# Tracing side-chain replacements in a nanobody against a prevent-host-death protein

The target is a prevent-host-death family protein from Micrococcales.

Target sequence: MLPAPASPRRDRAQSVQSSELSRNPSRVFAAAERSPVDVTRRDGEDLVLMSKREADARDALLGIAVELIAVATDDRGTLAERMADRFPWMLALGAADRETCARELLDSARASSATRQPHLAVATLTAWRETASALAAGLEGGIVDWFDEPTAVGRP

Starting nanobody, numbered sequentially along its chain: QVKLEESGGGLVQAGGSLRLSCAASGRTFSLRMMGWFRQTPGKERELVAAIAWSGDKTHYADSVKGRFTISRDNAKSTVYLQMNSLKPEDTAVYYCAARSKEVRYFYWGPGTQVTVSS

In silico complex, binder last:
């Protein structure tokens, strides 16, 4: 659910007329690389110009949200178990990491929605997925256990 | 919370050596592990080496065992990767990574290019 049509801007959106694209494309592109730019047209619906990175991040956030809805409507097992059903790479994490990852994915998705900054959730997902992949590659060295068990010798 | 900066990359001939450094700043007292990953264009990042906070546990990818050595200086919050007997397939962007007890996923540095020519 998007906010109401007149929701307050966070002062991040710029607006240009479509003629400005013709007269000064470099300036408009530079603005769009920083944040989405509204493009107004005399005879058409307003458009938005944004970087591919921004568009991809928004699509990724929607995908995360869909999976989180599935997790929220499921009452089997723990949160971490339900999340791992949707994000199977979490199975390469140790148990405490799975719980932390699940909570952080939820919190970051909430933060992304509230701030309209999809990069928050996407960065969190990417960081955990890359961590899980790295731990899976290093399982023969027991890296996973380094975080779940304090070393009995030498720990305060 | 933690910022990582790599240094020491560059161009080297096959058989040569490089030493990468990664300095951590910020809330470094809570770090539990640091390590190195590498990535070639079009591929996923792969783990190269990792070292526990205590320094008593290390891990190496099979492809670098016997050639690379990871070490750390806890007083400087810095991790090193000594890379010997370099091969062209070691060419990649090398990323420093760290984990703390508060943030259990990896922090990443911006990366440093290593190019091994034949």

All structures and binding outcomes here are computed predictions, not measurements.

## Step 1: F106→N

The nanobody's F106, in CDR3, rests against target T131 and A134 and hydrogen-bonds to T131 through its backbone. In the F106→N variant, predicted recognition of the target is poorer than in the starting design, which is kept. No reliable pose emerges, so the new contacts are unknown. A small, polar asparagine probably covers this helical surface less well than a phenyl ring.

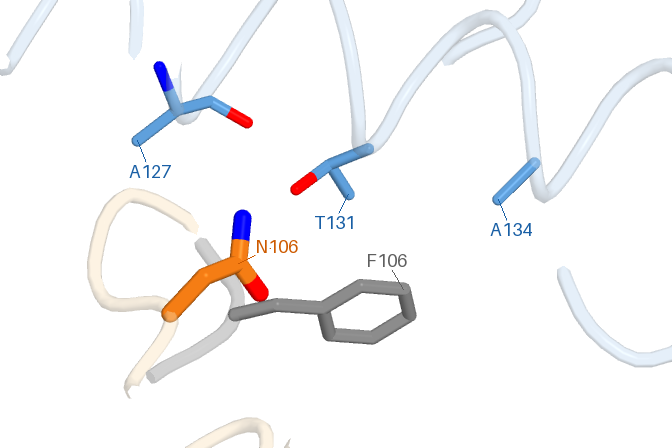
F106→N laid onto the earlier design's pose, with the old side chain gray, the new one orange, and target A127, T131 and A134 blue. Each close-up shows one of several predicted models, with close polar atoms joined by dashes; the description keeps to bonds found in a majority of the models.

## Step 2: R104→I

In CDR3, R104 touches target D97 and F147 and forms salt bridges with D97 and D148. The prediction is that R104→I weakens binding, so arginine stays. The variant cannot be placed with confidence, but isoleucine has no charge to offer the aspartates, which plausibly explains the loss.

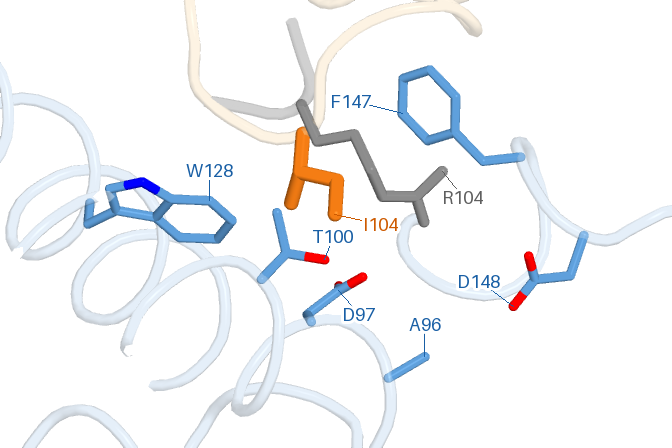
R104→I among target residues including D97, W128, F147 and D148.

## Step 3: S54→I

The nanobody's S54, in CDR2, makes no consistent contact with the target. The model suggests that S54→I leaves affinity higher than before, and the replacement is carried forward. Isoleucine finds no steady partner either, although framework L47 now meets target I143. The contacts at position 54 do not explain the gain.

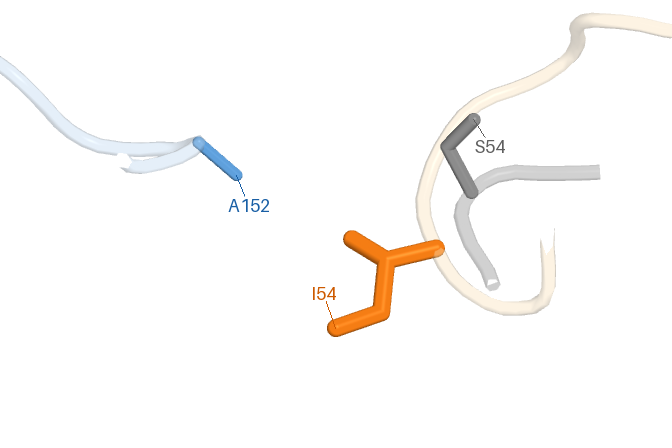
S54→I shown with target A152.

## Step 4: Y105→L

Y105→L changes a CDR3 tyrosine that lies against target A127, W128 and T131. Predicted affinity worsens relative to the best design so far, and the replacement is dropped. There is no dependable pose to inspect. Since leucine is also hydrophobic, this patch may need the tyrosine's flat ring or longer reach.

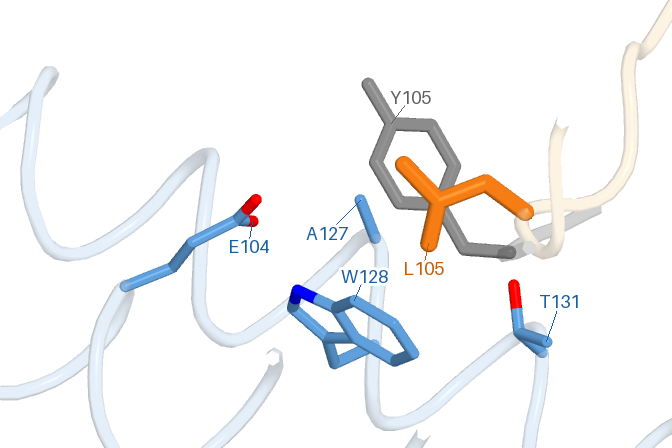
Y105→L beside target E104, A127, W128 and T131.

## Step 5: R104→Y

In the best design so far, R104 contacts target W128 and forms a salt bridge with D97. The computed effect of R104→Y on binding is strongly unfavorable, and arginine is retained. The complex is too uncertain to show new contacts. Tyrosine, like isoleucine, removes the positive charge, suggesting that bulk alone is not enough beside D97.

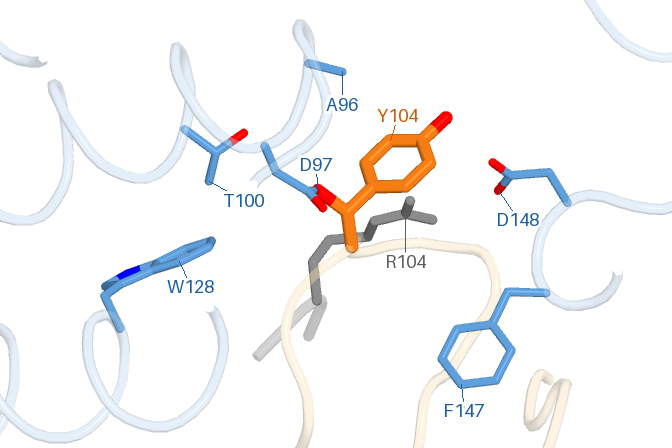
R104→Y with target D97, T100, W128, F147 and D148.

## Step 6: A52→G and Y105→R

A52 in CDR2 touches target W146, while Y105 in CDR3 covers target A127, W128 and T131. With A52→G and Y105→R together, predicted recognition is poorer than in the best design so far, so neither is kept. No clear binding arrangement appears. Glycine removes a methyl group and arginine puts charge on an uncharged patch, and either could be responsible.

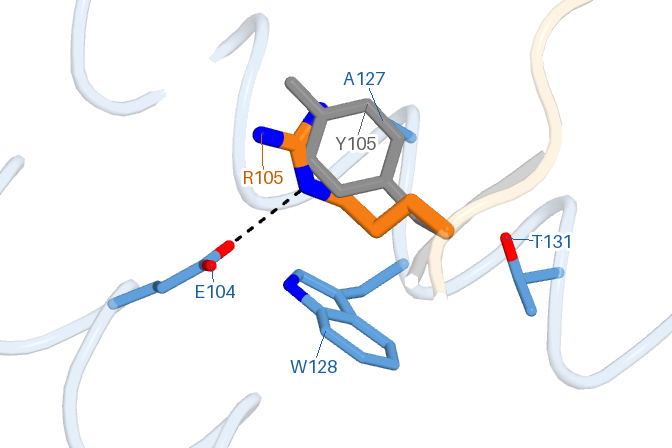
Y105→R near target E104, A127, W128 and T131.

## Step 7: A52→R and K101→R

The nanobody's A52 still rests on target W146, and its K101, in CDR3, has no steady partner. Together, A52→R and K101→R are expected to strengthen binding greatly, and both are carried forward alongside I54.

The new R52 lies against target W146, hydrogen-bonds to the backbones of W146 and E149, and forms a salt bridge with E149. The nanobody's R101 only grazes target F147, its R32 gains a hydrogen bond to that residue's backbone, and its L47 loses contact with target I143. R52 looks like the main contributor, since arginine combines a long packing surface with a charged, hydrogen-bonding tip, but neither replacement is tested alone.

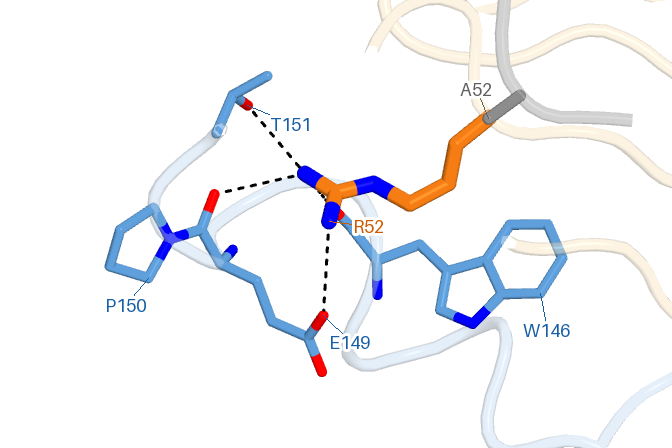
A52→R beside target W146, E149, P150 and T151.

## Step 8: R32→Y

In CDR1, R32 leans on target F147 and hydrogen-bonds to its backbone. The model suggests that R32→Y leaves affinity lower than before, so it is set aside.

The tyrosine contacts target W146 instead, and the nanobody's R52 loses its hydrogen bond to the backbone of target E149. Framework D62 no longer sits close to the similarly charged target E140, but that relief apparently does not make up for the lost hydrogen bonds.

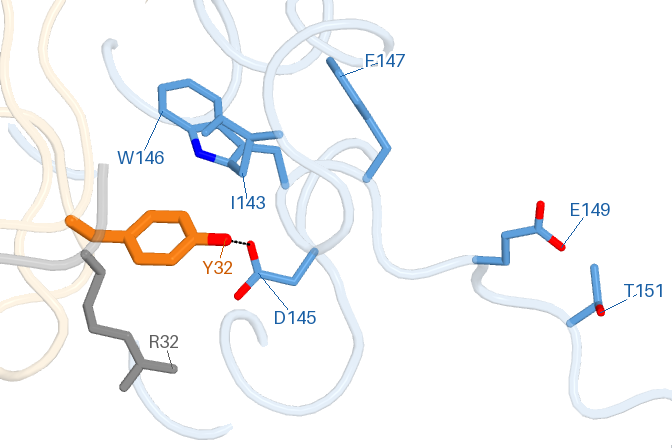
R32→Y with target I143, W146, F147 and E149.

## Step 9: R99→S

R99→S removes a CDR3 arginine that forms a salt bridge with target D97 and touches F147. Predicted affinity falls sharply, and the best design so far stands. The variant has no trustworthy pose. Serine, short and neutral, probably cannot supply either interaction.

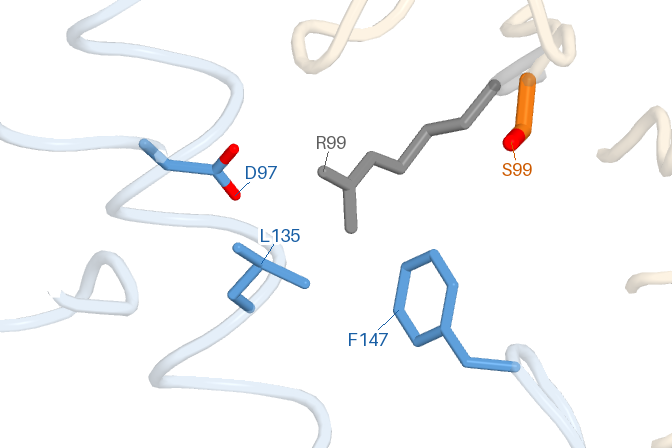
R99→S with target D97, L135 and F147.

## Step 10: R52→Y

The nanobody's R52 engages target W146 and E149 through packing, hydrogen bonds to their backbones and the E149 salt bridge. The modelled effect of R52→Y on binding is highly unfavorable, so R52 remains. The tyrosine's placement is uncertain. Its ring could in principle meet the tryptophan, so the loss likely reflects arginine's missing charge and hydrogen bonds, or a poor fit.

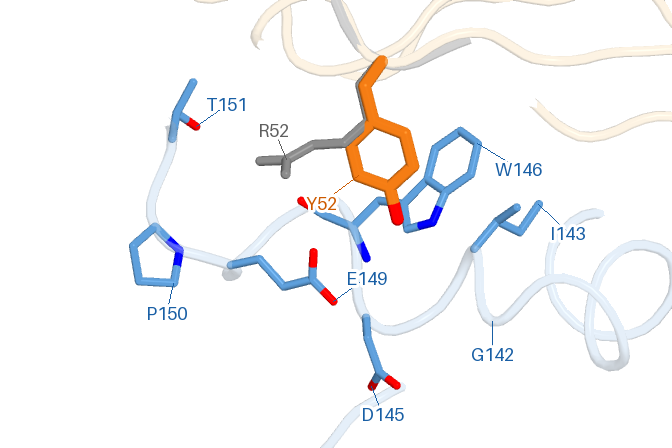
R52→Y laid onto the earlier design's pose, with target I143, W146, E149 and T151.

## Step 11: I51→D and Y105→H

I51 in CDR2 just brushes target W146, and the nanobody's Y105 sits on target A127, W128 and T131. In the variant with I51→D and Y105→H, predicted recognition is far poorer than in the best design so far, and both are discarded. No contacts can be assigned reliably. Aspartate may disturb a position that usually faces into the nanobody fold, and histidine may cover less than tyrosine, but these effects cannot be separated.

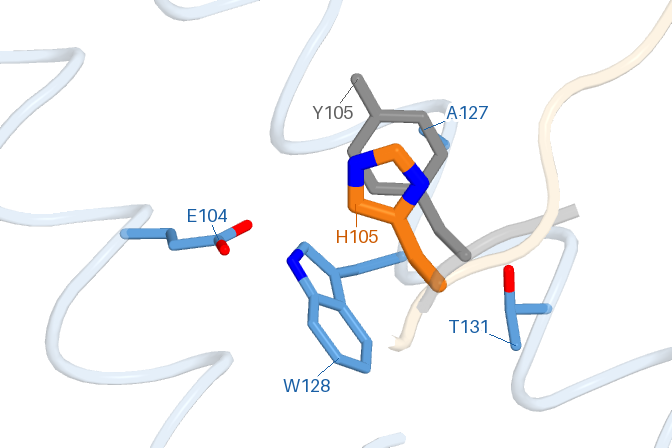
Y105→H beside target E104, A127, W128 and T131.

## Step 12: S100→G

S100, in CDR3, has only marginal contact with target F147. The prediction is that S100→G weakens binding severely, so serine stays. No convincing pose results, and the old contact does not explain so large a loss. Glycine may loosen the loop that presents the nanobody's R99 and R104.

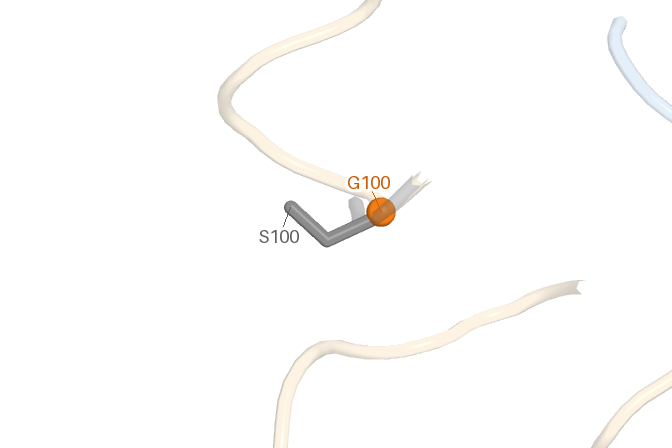
S100→G, with no target residue close enough to be drawn.

## Step 13: R104→N and Y105→W

The nanobody's R104 now forms salt bridges with target D97 and D148 and touches T100, W128 and F147, while its Y105 meets target A127, W128 and T131. The model suggests that R104→N with Y105→W leaves affinity much lower than before, and neither is adopted. The binding geometry is unresolved. Lost charge would fit the other results at position 104, though the larger tryptophan may also fit badly.

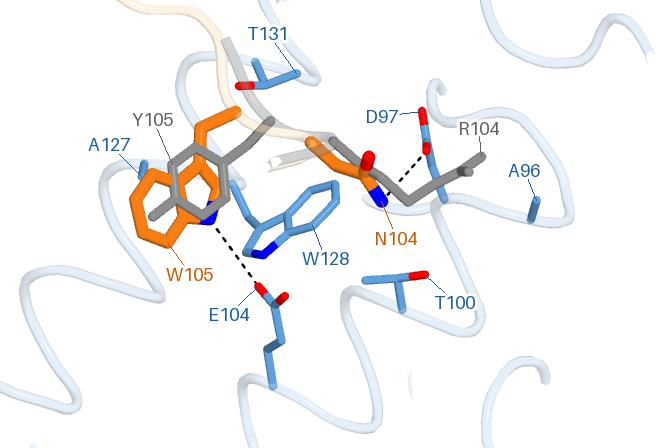
R104→N and Y105→W with target D97, T100, A127, W128 and T131.

## Step 14: I51→L

I51→L alters the CDR2 residue that lightly touches target W146. Predicted affinity improves, and this becomes the best design so far. Leucine's contact with W146 is just as slight, but M33 in CDR1 gains contact with target F147. The benefit may be indirect, with a differently branched hydrophobic side chain adjusting its neighbors.

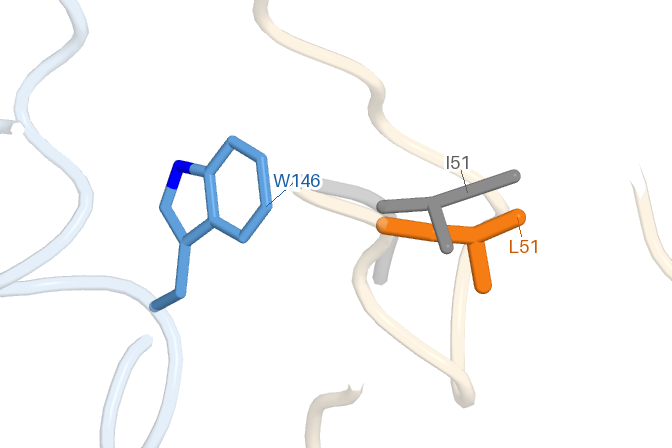
I51→L shown with target W146.

## Step 15: R99→M

The nanobody's R99 still pairs with target D97 and rests against F147. The computed effect of R99→M on binding is strongly unfavorable, and arginine is kept. The variant yields no reliable complex. Methionine preserves much of arginine's length yet, like serine, lacks its charge, which points to the salt bridge as the likely requirement.

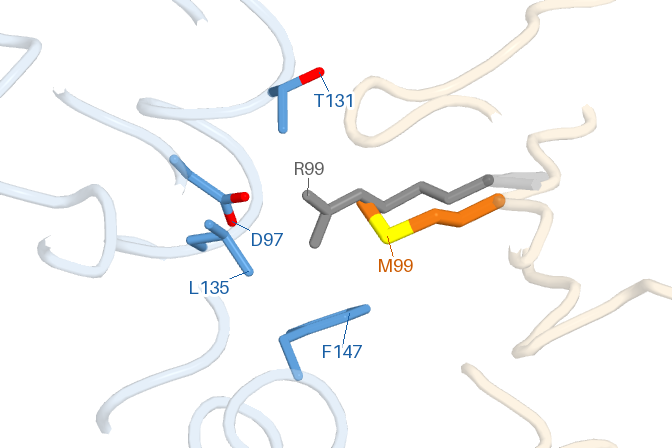
R99→M with target D97, T131, L135 and F147.

## What this target wants from a binder

The overall best design carries I51→L, A52→R, S54→I and K101→R. Its interface is confidently modelled, and it is predicted to bind far better than the starting nanobody.

Final sequence: QVKLEESGGGLVQAGGSLRLSCAASGRTFSLRMMGWFRQTPGKERELVAALRWIGDKTHYADSVKGRFTISRDNAKSTVYLQMNSLKPEDTAVYYCAARSREVRYFYWGPGTQVTVSS

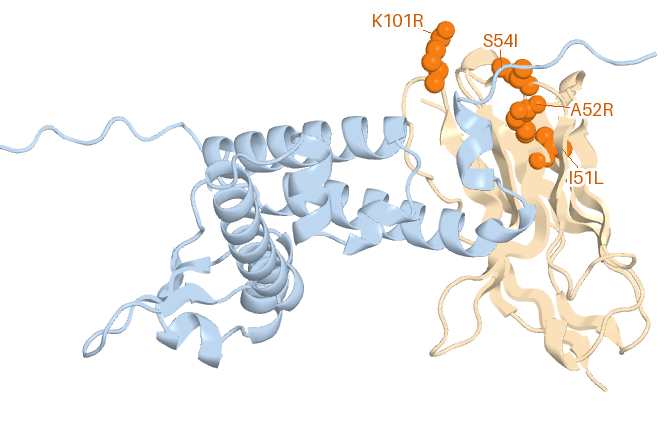
The whole final complex, with the target pale blue, the nanobody pale orange, and side chains that differ from the start as orange spheres.

The predictions favor arginines where the target's acidic and aromatic residues lie together. The nanobody's R99 and R104 pair with target D97 and rest on F147, with R104 also reaching D148. Its R52 pairs with target E149 beside W146, as does K57, which is never varied. At nanobody position 32, next to target F147, arginine is preferred to tyrosine.

Along the target helix from A127 to L135, the predictions favor the aromatic rings of nanobody Y105 and F106. They also favor hydrophobic L51 and I54 in CDR2, with I54 touching target T151 in the final complex, and serine at CDR3 position 100, perhaps to maintain loop shape.

They argue against neutral replacements for the nanobody's arginines at 32, 52, 99 and 104, smaller nonaromatic side chains at 105 and 106, and glycine at 100.